# Mutating a nanobody against SpoVG

The target, the bacterial putative septation protein SpoVG: MQITDIKIRRIYQDNRLRALVSLTLDGELAVHDIKVIEGPERLFVAMPSRRDDNGTFRDIVHPITSDMRQRVESQILAAYHAYIDALKSTRDIQPKEEAPAENAPAQEE

The starting binder, a nanobody: QVQLVESGGGLVQPGGSLRLSCAASGFREARLVILVMGWFRQAPGQGLEAVAAIDANLGNTYYADSVKGRFTISRDNSKNTLYLQMNSLRAEDTAVYYCAAAAVRLVGPGGYSTYWGQGTLVTVSS

The site combines a helical stretch of the target, roughly Ser74 to Thr90, with a strand running from Thr4 to Arg9 and the loop just before it. The nanobody meets it with its binding loops, CDR1, CDR2 and CDR3, and part of its framework. Numbering is sequential along each chain and follows no antibody scheme.

All structures and binding outcomes here are computed, not measured, and may be mistaken. Each trial mutates the binder and compares it with the reference, the best design so far, beginning with the starting nanobody.

## Leucine 35 to phenylalanine, leucine 106 to aspartate

Does this variant still hold onto the target as well as before? No, it is predicted to hold on less well.

In the reference, Leu35 of CDR1 rests against the target's Ala79, and Leu106 of CDR3 against the target's Ile3, Thr4 and Ile6. The variant cannot be placed reliably. Added bulk at 35, charge in a largely nonpolar patch at 106, or both could be responsible.

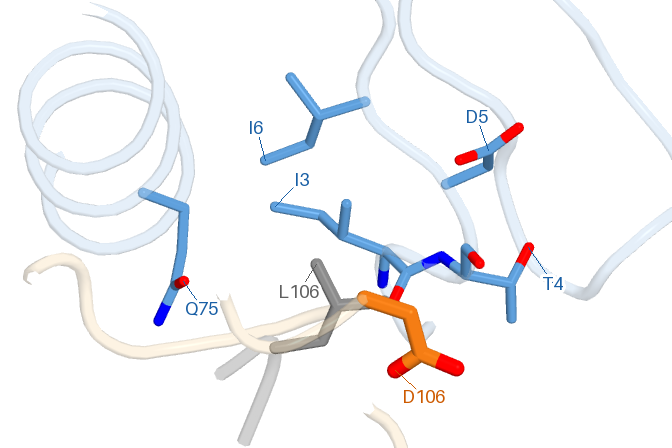
Leucine 106 to aspartate, overlaid on the reference pose, with the old side chain gray, the new one orange and target Ile3, Thr4 and Ile6 blue. Only one of the repeated predictions is pictured each time, with dashes for its possible hydrogen bonds; only those that persist from model to model count as bonds in the text.

## Asparagine 57 to tryptophan, leucine 106 to phenylalanine

Is the variant with these aromatic residues a stronger binder? No, it is modelled as a weaker one.

Asn57 of CDR2 lies against the target's Lys7, along the strand that the binder's Leu106 also touches. No dependable pose emerges for the variant. Either ring might crowd the strand, but their effects cannot be separated.

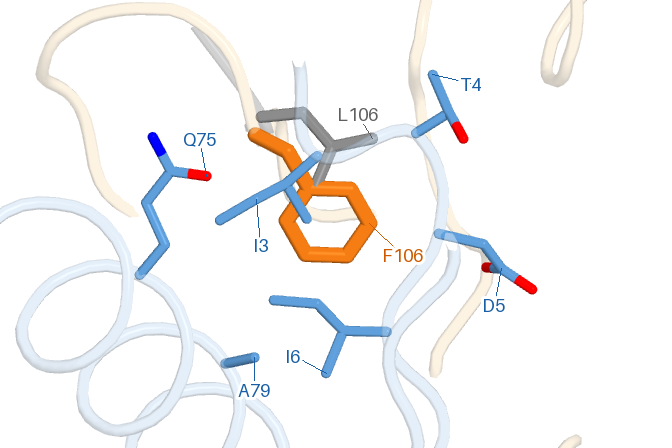
Leucine 106 to phenylalanine, near target Ile3, Ile6 and Ala79.

## Alanine 53 to tyrosine

If we swap in tyrosine here, does the binder hold on any differently? Yes, its predicted grip loosens.

Ala53 of CDR2 sets its methyl group against the target's Thr90, at the end of the helix. With tyrosine the binding arrangement is uncertain, perhaps because the ring lacks room.

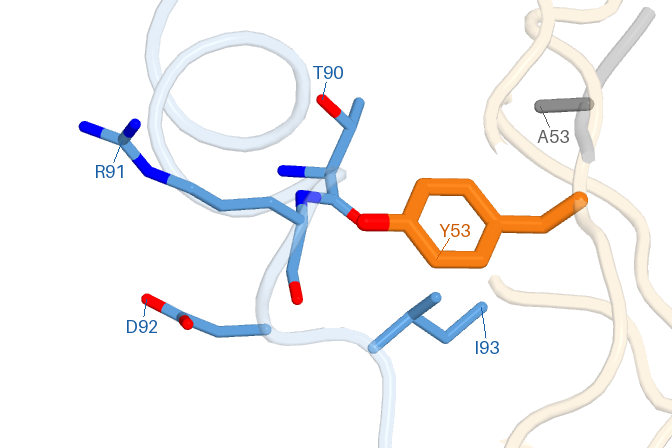
Alanine 53 to tyrosine, near target Thr90 through Ile93.

## Threonine 114 to serine

Could this mutation weaken the interaction? Yes, the prediction is that it does.

Thr114 of CDR3 has no consistent contact with the target, yet removing its methyl group leaves the binder without a reliable pose. The contacts do not explain this result.

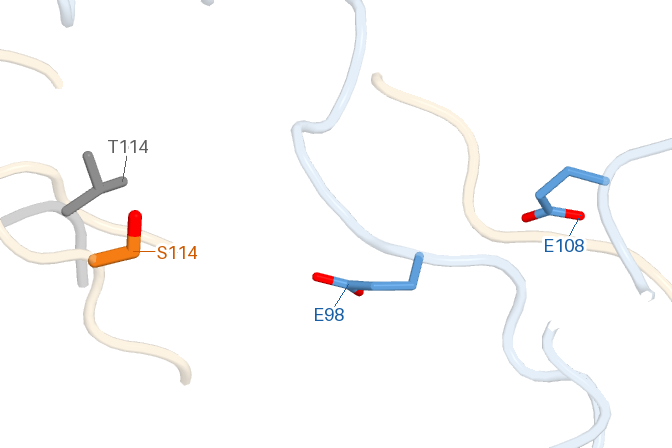
Threonine 114 to serine, with target Glu98 and Glu108.

## Asparagine 57 to alanine, tyrosine 62 to histidine

With both mutations, does the binder hold on as well as before? No, its computed hold is weaker.

In the reference, these CDR2 residues meet the target's Lys7 and Leu87, respectively. Smaller side chains may give up that packing, though the variant's placement is unresolved and neither mutation is tested alone.

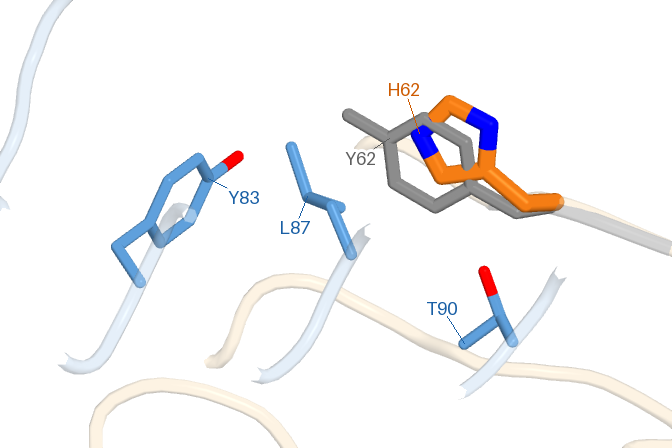
Tyrosine 62 to histidine, overlaid on the reference pose near target Tyr83, Leu87 and Thr90.

## Leucine 106 to glycine

Is the glycine variant a stronger binder? No, it is expected to bind more weakly.

Glycine removes the side chain that covers the target's Ile3, Thr4 and Ile6, and no convincing pose remains. Lost hydrophobic packing is the likely cause, possibly along with a floppier CDR3.

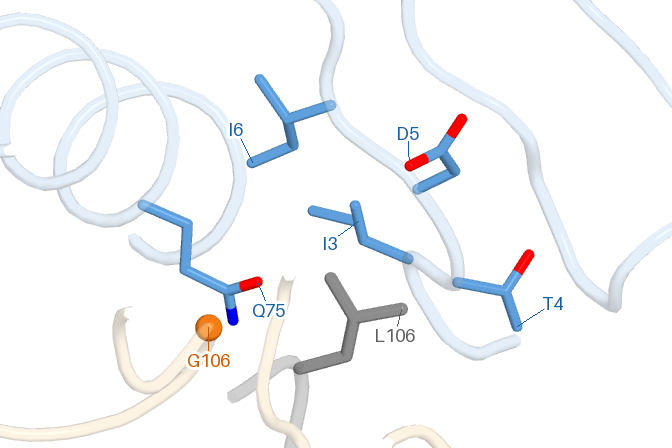
Leucine 106 to glycine, near target Ile3, Thr4 and Ile6.

## Leucine 58 to aspartate

Does swapping in aspartate alter the binder's hold? Yes, it is predicted to lose some hold.

Leu58 of CDR2 leans on the target's Arg9. An acid might seem a natural partner for arginine, but this variant has no trustworthy pose. Aspartate may be too short to pair well while also sacrificing leucine's packing.

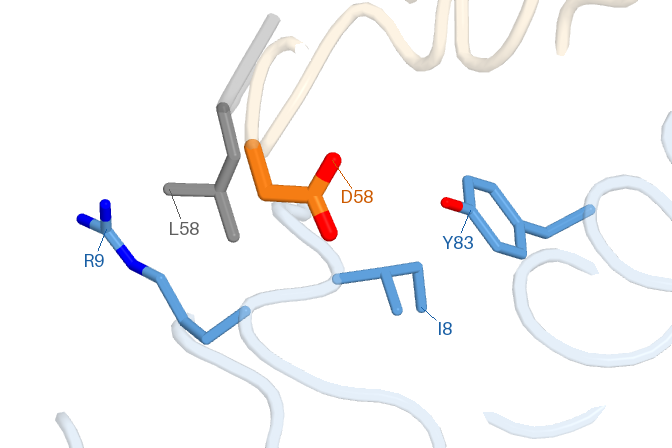
Leucine 58 to aspartate, overlaid on the reference pose near target Ile8, Arg9 and Tyr83.

## Tyrosine 112 to leucine

Could leucine here weaken the interaction? Yes, weaker binding is predicted.

Tyr112 of CDR3 lies against the target's Ala82 and Asp85 and hydrogen-bonds to the latter. Leucine has neither the flat ring nor the hydroxyl, which may be why the variant cannot be positioned with confidence.

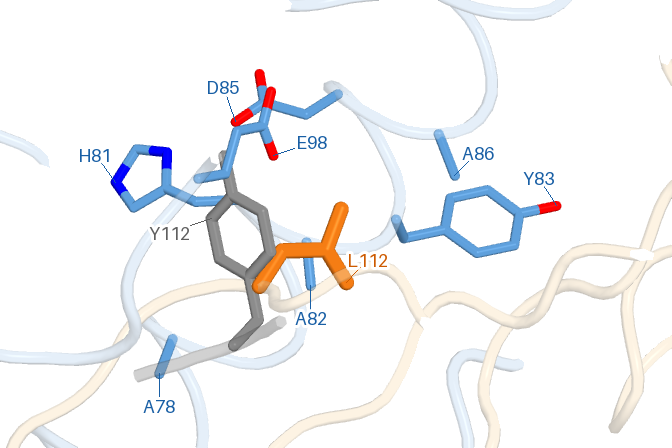
Tyrosine 112 to leucine, overlaid on the reference pose near target His81, Ala82 and Asp85.

## Leucine 35 to phenylalanine, glycine 110 to lysine

Does this variant keep the reference's hold on the target? No, it is modelled as holding less well.

The binder's Leu35 touches the target's Ala79, while Gly110 of CDR3 only grazes the target's Gln75 and Ala78. The new contacts are uncertain. Phenylalanine could crowd the helix, or lysine could disturb a loop shape that glycine permits.

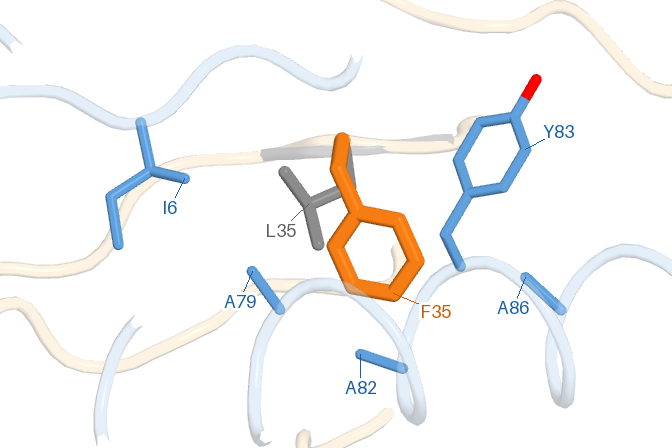
Leucine 35 to phenylalanine, overlaid on the reference pose near target Ala79, Ala82 and Tyr83.

## Leucine 35 to isoleucine

Is the isoleucine variant a stronger binder? Yes, it is predicted to be far stronger, and it becomes the reference.

Where leucine meets the target's Ala79, isoleucine also reaches Ala82 and Tyr83. The pose shifts, and the binder's Tyr112 gains contact with the target's His81. Isoleucine is the same size as leucine but branches nearer the backbone, a shape that apparently suits this nonpolar helix face better.

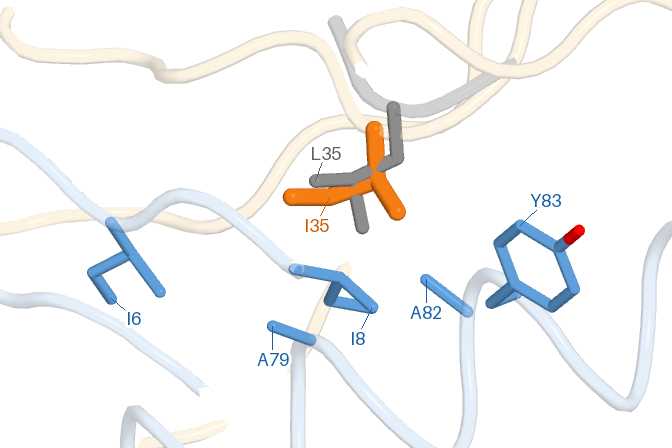
Leucine 35 to isoleucine, near target Ala79, Ala82 and Tyr83.

## Leucine 58 to phenylalanine

If we swap in phenylalanine, does the binder hold on any differently? Not really; predicted binding is about the same, and the reference stands.

Leu58 now contacts the target's Arg9 and Arg10. Phenylalanine, in a shifted pose, lies along the target's Lys7, Ile8 and Arg9, seemingly trading one patch of packing for another of similar value.

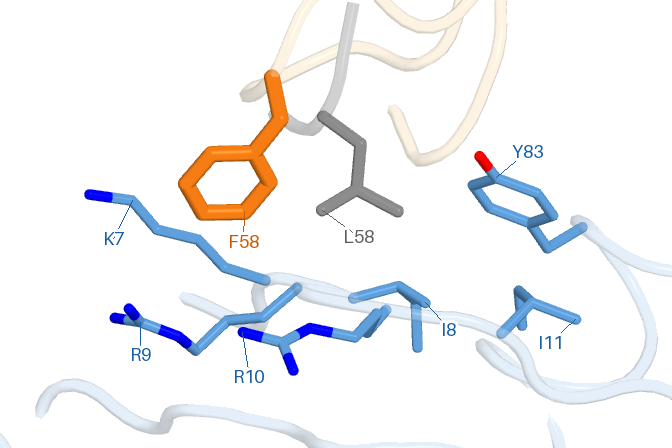
Leucine 58 to phenylalanine, near target Lys7 through Ile11.

## Tyrosine 112 to aspartate, serine 113 to asparagine

Could this pair weaken the interaction? Yes, it is expected to weaken it greatly.

Tyr112 spans the target's His81, Ala82 and Asp85, whereas its CDR3 neighbor Ser113 merely brushes the target's Gln107. The variant has no clear pose. Losing the ring and placing an acid near the target's Asp85 is a plausible cause, though the asparagine may contribute.

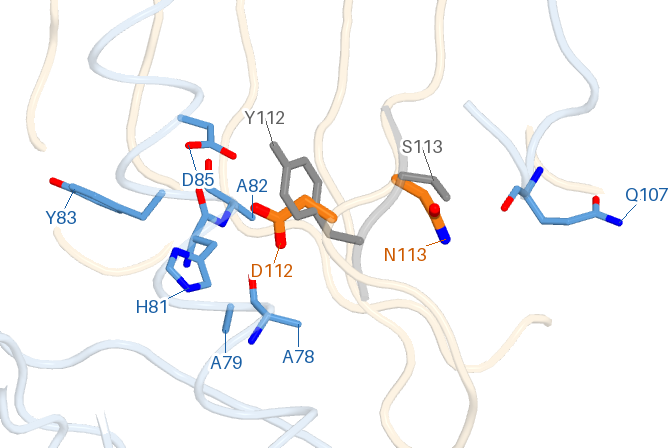
Tyrosine 112 to aspartate and serine 113 to asparagine, overlaid on the reference pose with target His81, Ala82, Asp85 and Gln107.

## Isoleucine 35 to phenylalanine

Does the binder hold on as well with phenylalanine here? No, its computed hold is far weaker.

Ile35 fits against the target's Ala79, Ala82 and Tyr83, and no reliable arrangement survives its replacement. The ring is probably too bulky, consistent with the earlier paired mutations that include it.

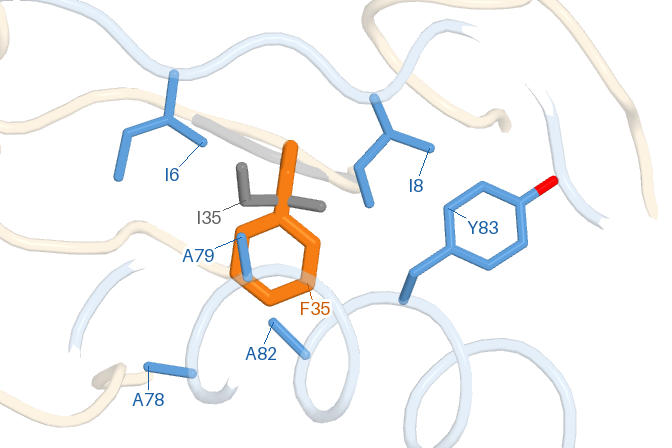
Isoleucine 35 to phenylalanine, overlaid on the reference pose near target Ala79, Ala82 and Tyr83.

## Leucine 106 to glutamine

Does glutamine make a stronger binder? No, it is predicted to make a much weaker one.

Leu106 covers the target's Ile3, Thr4 and Ile6, and its backbone now hydrogen-bonds to the target's Gln75. The variant's placement is uncertain. Glutamine is similar in size but polar, suggesting that this patch needs hydrophobic character as well as fit.

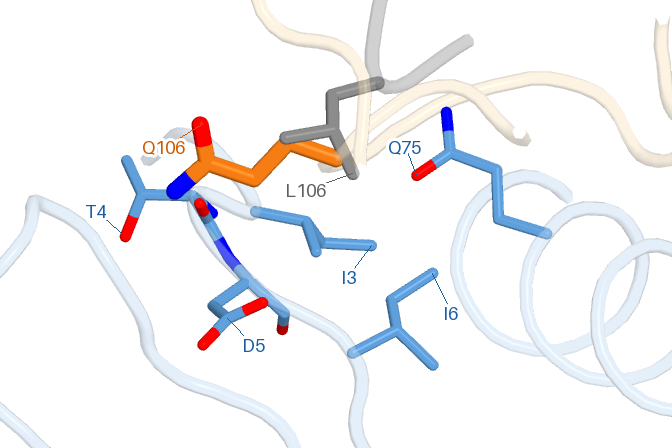
Leucine 106 to glutamine, overlaid on the reference pose near target Ile3, Ile6 and Gln75.

## Leucine 58 to glutamate

With glutamate swapped in, does the hold change? Yes, the binder is modelled as holding on far better, and this variant becomes the reference.

Leucine touches the target's Arg9 and Arg10; glutamate keeps the packing against Arg9 and adds a salt bridge to it. Being a carbon longer than aspartate may let it do both, although aspartate is tested only in the starting design.

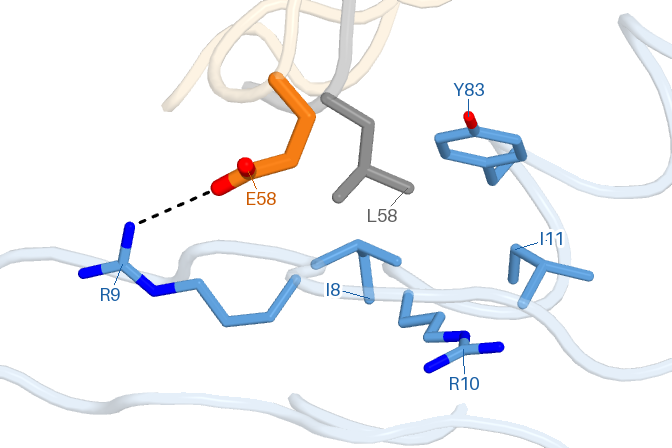
Leucine 58 to glutamate, near target Ile8, Arg9 and Arg10.

## Tyrosine 62 to valine, tyrosine 112 to isoleucine

Could replacing both tyrosines weaken the interaction? Yes, predicted binding falls sharply.

In this reference, Tyr62 rests on the target's Tyr83 and Leu87 and hydrogen-bonds to Tyr83. The binder's Tyr112 retains its helix packing and its bond to the target's Asp85. Neither new side chain can hydrogen-bond, which may explain the lack of a credible pose, but each mutation's share is unknown.

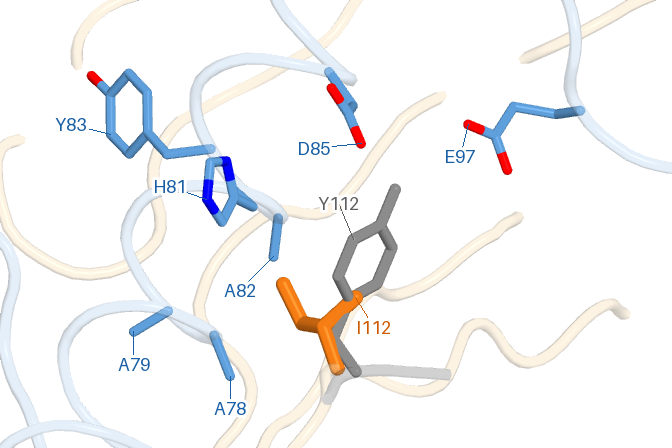
Tyrosine 112 to isoleucine, overlaid on the reference pose near target His81, Ala82 and Asp85.

## Asparagine 57 to serine, glycine 111 to serine

Does the variant with both serines still hold on as well? Yes, and it is predicted to hold even better, so both are carried forward.

Ser57 keeps asparagine's contact with the target's Lys7 and adds a hydrogen bond to the target's Ile8 backbone. Ser111 of CDR3, like glycine, only skims the target's Ala78. As the pose shifts, the backbones of the binder's Gly108 and Gly110 gain hydrogen bonds to the target's Gln75 and Ser74, respectively, while the binder's Trp116 loses contact with the target's Ala104. The new bonds may account for the gain, but neither mutation can be credited alone.

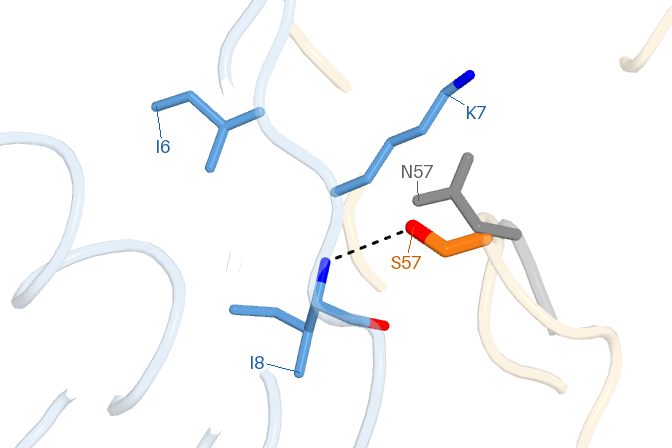
Asparagine 57 to serine, near target Ile6, Lys7 and Ile8.

## What SpoVG asks of a binder

The best design overall: QVQLVESGGGLVQPGGSLRLSCAASGFREARLVIIVMGWFRQAPGQGLEAVAAIDASEGNTYYADSVKGRFTISRDNSKNTLYLQMNSLRAEDTAVYYCAAAAVRLVGPGSYSTYWGQGTLVTVSS

It carries Ile35, Ser57, Glu58 and Ser111, has a confidently modelled interface, and is predicted to bind far better than the start.

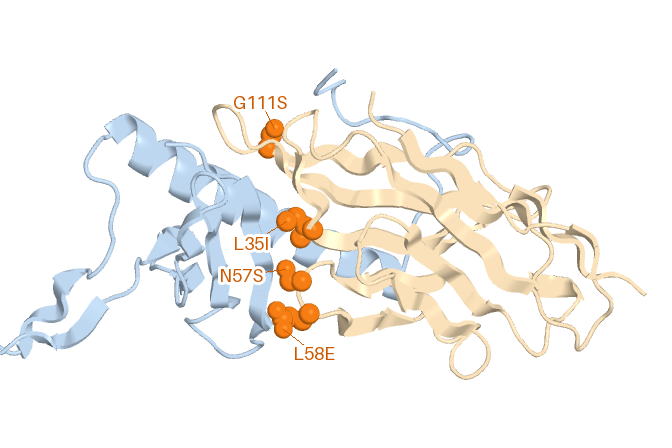
The final complex, with the target pale blue, the binder pale orange and side chains that differ from the start as orange spheres.

Against the target's helix, the predictions favor compact, hydrophobic isoleucine at binder position 35 and tyrosine at 112, which both packs and hydrogen-bonds. The binder's Tyr62 appears to play a similar role, though it is never mutated alone.

Along the target's strand, they favor leucine at binder position 106 and, at 58, an acid long enough to pair with the target's Arg9. Serine at binder position 57, which bonds to the strand's backbone, is favored together with serine at 111.

In the binder, the predictions argue against large rings at 35 and 53, glycine or a polar replacement at 106, aspartate at 58, and giving up Tyr112. They also favor keeping Thr114, although it has no steady contact with the target.